User: The target is magnesium-dependent phosphatase-1 from Sulfolobaceae: MIKIVVFDADKTLWDHYNISIFKKPYKLINENSIEDSEGNRLTLFPEVRDTLKSLKDMGLFIGLATWNLPEKTYEILDLLKIREYFDIITSKDYPFKFIFIAEIIDKMREKGIYLKPDEIMFIDDRRVHFGNTWLYLGNIKCLEMWSDIIHHKQILEKIKSF

The starting antibody Fv is: VH: EVQLVQSGAEVKKPGESLKISCKGSGYDVDYSNIGWVRQMPGKGLEWMGMIAYANGATRYSPSFQGQVTISADKSITTAYLQWSSLKASDTAMYYCARVKGYQVPDEDFPWGQGTLVTVSS VL: DIVMTQTPLSSPVTLGQPASISCRSSQSVVKGFTYTFLSWLQQRPGQPPRLLIYKVSNRASGVPDRFSGSGAGTDFTLKISRVEAEDVGVYYCMQNDLGLYTFGGGTKVEIK

Where do they meet?

Model: The structures and binding outcomes discussed here are all computed, not measured. Numbering runs sequentially along each chain, without an antibody scheme.

The heavy chain covers the target helix carrying Ser54, Lys56, Asp57 and Met58, and reaches the target's N-terminus and Lys160. The light chain lies across target Phe61, Ile88 and Ile89, a hydrophobic patch bordered by Glu84, Asp87, Lys107 and Lys111.

User: What does heavy Ala52Val do?

Model: Heavy Ala52, in CDR-H2, only grazes target Met58 and Gly59. The mutation is strongly disfavored by the calculation, and no reliable pose emerges. Such slight contacts do not explain so large an effect. The starting design remains the current lead.

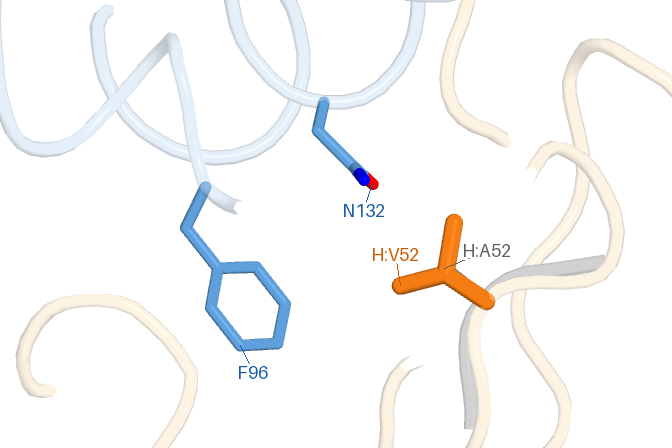
Heavy Ala52Val is overlaid on the new pose near target Phe96 and Asn132, with the old side chain gray, the new one orange and target residues blue. Throughout, dashed lines are the polar contacts of just the one model drawn; the discussion ignores those that don't recur across predictions.

User: And light Leu98Arg?

Model: Light Leu98, in CDR-L3, nestles among target Phe61, Asp87, Lys111 and Ile113. Arginine is predicted to be highly deleterious, leaving the antibody's placement uncertain. A long, charged side chain probably suits this partly hydrophobic niche poorly.

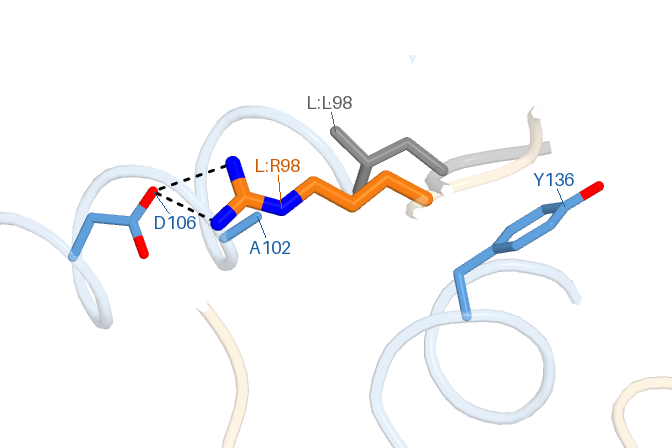
Light Leu98Arg is overlaid on the new pose with target Ala102, Asp106 and Tyr136.

User: What about heavy Tyr31Glu?

Model: Heavy Tyr31, in CDR-H1, rests against target Ser54, Asp57 and Met58. The calculation strongly disfavors glutamate and yields no dependable pose. The likely cost is trading a broad aromatic surface for a negative charge beside target Asp57.

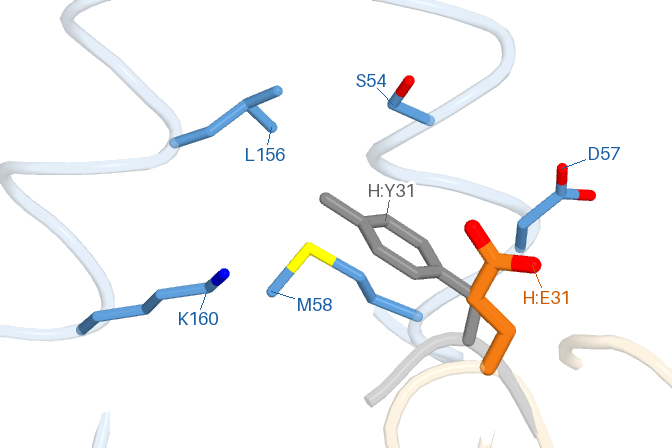
Heavy Tyr31Glu appears with target Ser54, Asp57 and Met58.

User: How does heavy Tyr31Asp/Asn33Ala/Tyr102Phe with light Phe33Asp fare?

Model: Near heavy Tyr31, heavy Asn33 brushes target Asp57, Met58 and Gly59. Heavy Tyr102, in CDR-H3, leans on target Lys56, while light Phe33, in CDR-L1, contacts target Ile88, Lys107, Met108 and Lys111. This design is predicted to be severely deleterious and has no trustworthy pose. Losing the rings at heavy 31 and light 33 may matter, but the effects cannot be separated.

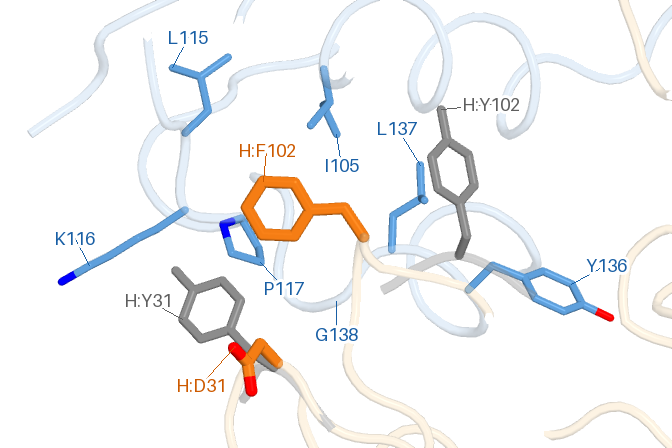
Heavy Tyr31Asp/Tyr102Phe is overlaid on the new pose with target Ile105, Lys116 and Tyr136.

User: And heavy Tyr31Arg/Ala52Leu/Tyr102Asn with light Gly32Asn?

Model: The original heavy residues line the target from Ser54 to Gly59, and light Gly32 makes a backbone-to-backbone hydrogen bond with target Ile89. The combination is disfavored relative to the current lead.

Heavy Arg31 hydrogen-bonds to target Ser54 and touches Asp57, while heavy Leu52 meets target Met58 and Gly59. Heavy Asn102 bonds to the backbone of target Lys56 and Leu60, and light Asn32 to target Tyr74. However, heavy Arg59 shifts from target Lys111 and Ile113 to Gly59 and Phe61, and heavy Lys100 leaves target Asp57. The new bonds may not repay this rearrangement and the lost aromatic packing, though no single mutation can be blamed.

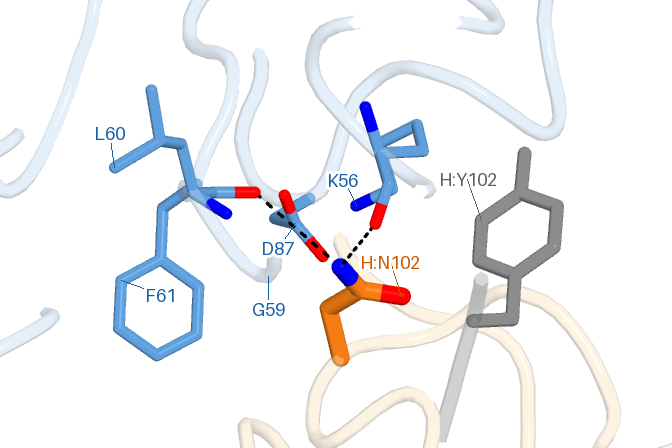
Heavy Tyr102Asn is overlaid on the new pose with target Lys56, Leu60 and Phe61.

User: What happens with heavy Tyr31Lys?

Model: This replaces the ring lying on target Ser54, Asp57 and Met58 with a flexible cation. It is strongly disfavored, with no settled pose. Since either charge fares badly, the tyrosine's shape and packing probably matter more than complementing target Asp57.

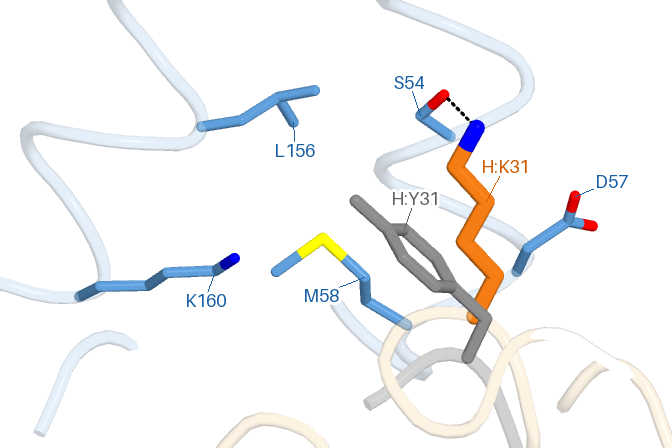
Heavy Tyr31Lys appears with target Ser54, Asp57 and Met58.

User: What about heavy Tyr31Asn/Ala54Arg with light Tyr35Thr/Leu98His?

Model: Heavy Tyr31 and Ala54 both touch target Met58, light Tyr35 lies against target Arg83, and light Leu98 fills the niche by target Phe61. Together the mutations are predicted to be very deleterious, and the complex cannot be modelled reliably. Lost packing on both chains is a plausible cause.

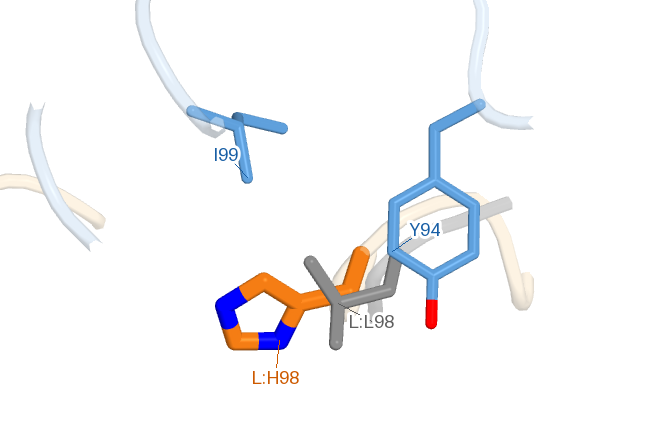
Light Leu98His is overlaid on the new pose with target Tyr94 and Ile99.

User: And light Thr34Lys?

Model: Light Thr34, in CDR-L1, sits against target Phe86 and Ile89 and hydrogen-bonds to the Phe86 backbone. Its own backbone pairs with that of target Asp87. Lysine is heavily disfavored and gives no credible pose, perhaps because it cannot reproduce threonine's short-range hydrogen bond.

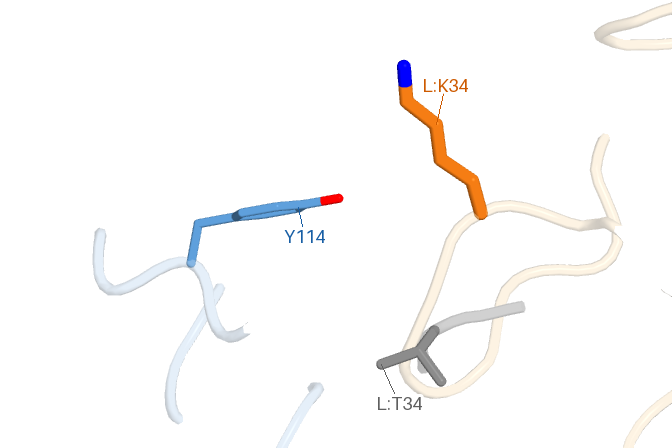
Light Thr34Lys is overlaid on the new pose with target Tyr114.

User: What comes of heavy Asp28Asn/Tyr102Trp with light Phe33Tyr/Thr34Val?

Model: Heavy Asp28 has no persistent target contact, and heavy Tyr102 touches target Lys56. Light Phe33 and Thr34 lie along target Phe86 to Ile89. The calculation strongly disfavors this design and leaves its pose unresolved. Valine lacks threonine's hydroxyl and both aromatic side chains grow, so any of these seemingly conservative changes could contribute.

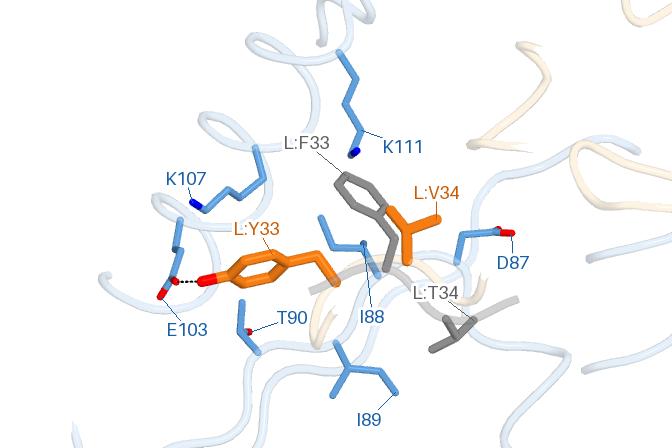
Light Phe33Tyr/Thr34Val appears with target Asp87, Ile88, Ile89 and Lys107.

User: What does light Gly32Asp do?

Model: Light Gly32, in CDR-L1, offers only its backbone bond to target Ile89. Aspartate is predicted to be beneficial, and this design becomes the current lead. It keeps that bond and adds a salt bridge to target Lys107, which likely outweighs the loss of the backbone bond between light Thr34 and target Asp87. The earlier asparagine here lacks the charge for such a bridge.

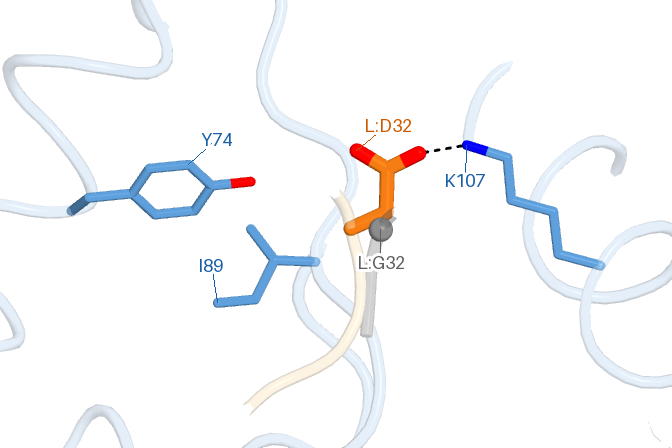
Light Gly32Asp appears with target Tyr74, Ile89 and Lys107.

User: And heavy Ala54Phe, added to that?

Model: Heavy Ala54, in CDR-H2, touches just target Met58. The calculation favors phenylalanine, so it joins light Asp32 in the current lead. The ring keeps target Met58 and extends to Ile159 and Lys160. Burying more nonpolar surface probably compensates for losses elsewhere: the salt bridge from heavy Asp30 to target Lys160, and a hydrogen bond from heavy Gln103 to the target Glu84 backbone.

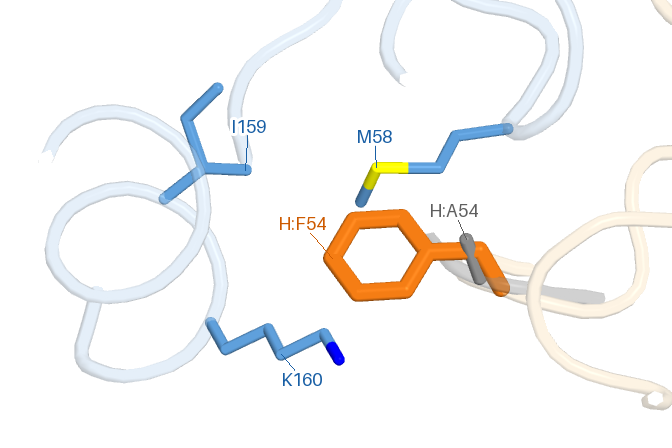
Heavy Ala54Phe appears with target Met58, Ile159 and Lys160.

User: How about light Phe37Tyr?

Model: Light Phe37, in CDR-L1, rests on target Glu84. The mutation is predicted to be neutral and is not carried forward. Tyrosine makes the same contact, and light Thr34 gains a hydrogen bond to the target Arg83 backbone. The added hydroxyl seems to contribute little.

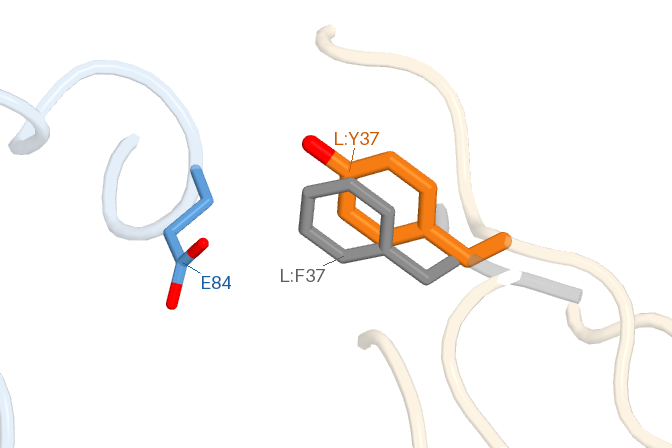
Light Phe37Tyr appears with target Glu84.

User: What does heavy Tyr31Glu do in the current lead?

Model: Here the tyrosine covers target Ser54, Asp57 and Met58 and also hydrogen-bonds to target Lys160. Glutamate is again strongly disfavored, so the tyrosine stays. This time there is a pose to interpret: heavy Glu31 keeps only the contact with target Asp57, bringing like charges together, and heavy Asn33 loses a hydrogen bond to that residue's backbone. Repulsion probably compounds the loss of the ring.

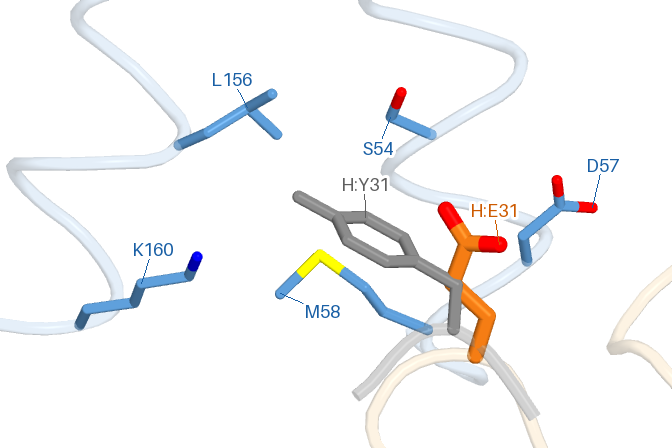
Heavy Tyr31Glu appears with target Ser54, Asp57, Met58 and Lys160.

User: And heavy Ala52Val/Gln103Ser/Phe109Asp with light Lys31Glu?

Model: Heavy Ala52 skims target Met58 and Gly59, and heavy Gln103, in CDR-H3, brushes target Lys56, Glu84 and Tyr85. Neither heavy Phe109 nor light Lys31 has a lasting target contact. The combination is predicted to be beneficial and becomes the current lead.

Heavy Val52 settles against target Gly59, and heavy Ser103 hydrogen-bonds to target Lys56. Heavy Asp109 still has no steady partner, while light Glu31 just reaches target Tyr74. The firmer contacts may help, but no mutation can be credited individually. Heavy Ala52Val alone is strongly disfavored in the starting design, so its effect apparently depends on the surrounding sequence.

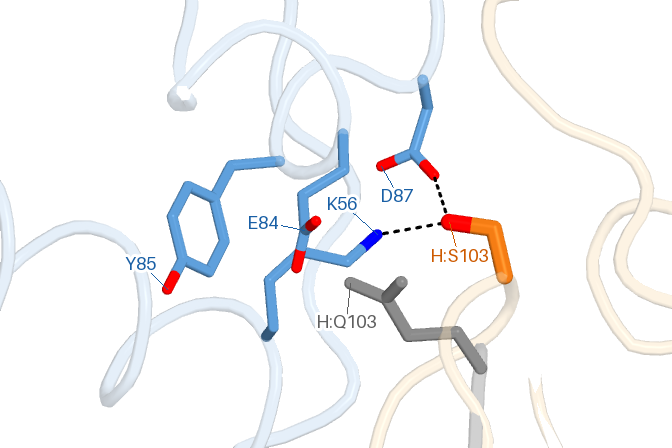
Heavy Gln103Ser appears with target Lys56, Glu84, Tyr85 and Asp87.

User: Which design comes out best overall?

Model: The calculation most favors this one: VH: EVQLVQSGAEVKKPGESLKISCKGSGYDVDYSNIGWVRQMPGKGLEWMGMIVYFNGATRYSPSFQGQVTISADKSITTAYLQWSSLKASDTAMYYCARVKGYSVPDEDDPWGQGTLVTVSS VL: DIVMTQTPLSSPVTLGQPASISCRSSQSVVEDFTYTFLSWLQQRPGQPPRLLIYKVSNRASGVPDRFSGSGAGTDFTLKISRVEAEDVGVYYCMQNDLGLYTFGGGTKVEIK

It carries heavy Ala52Val/Ala54Phe/Gln103Ser/Phe109Asp and light Lys31Glu/Gly32Asp. It is strongly favored over the start, and its interface is predicted with confidence.

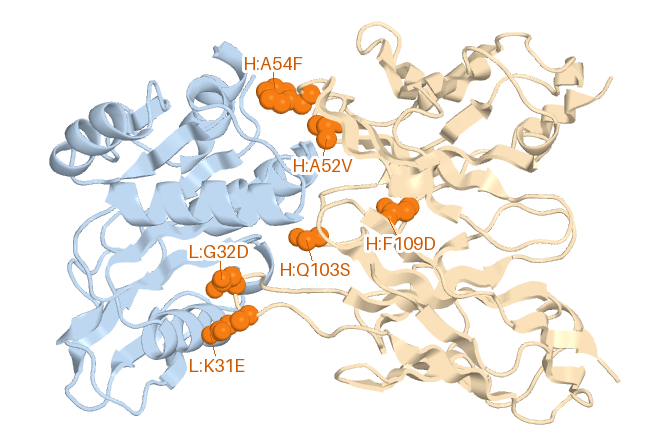
The whole final complex shows the target in pale blue and the binder in pale orange, with side chains that differ from the start as orange spheres.

User: What does this target want from a binder?

Model: The predictions favor hydrophobic packing edged by matched polar contacts. On the heavy chain, that means tyrosine at 31 against target Ser54, Asp57 and Met58, and phenylalanine at 54 reaching target Met58 and Ile159. Heavy Val52 and Ser103 are supported only as part of their combination.

On the light chain, they favor leucine at 98 by target Phe61 and Ile113, threonine at 34 bonding to the target Phe86 backbone, and aspartate at 32 facing target Lys107. Light Phe33 covers target Ile88, though it is never varied alone, and light 37 accepts phenylalanine or tyrosine.

They argue against either charge at heavy 31 and against long cations at light 34 or 98. Added charge looks most useful where it meets an opposite charge without displacing a well-packed side chain.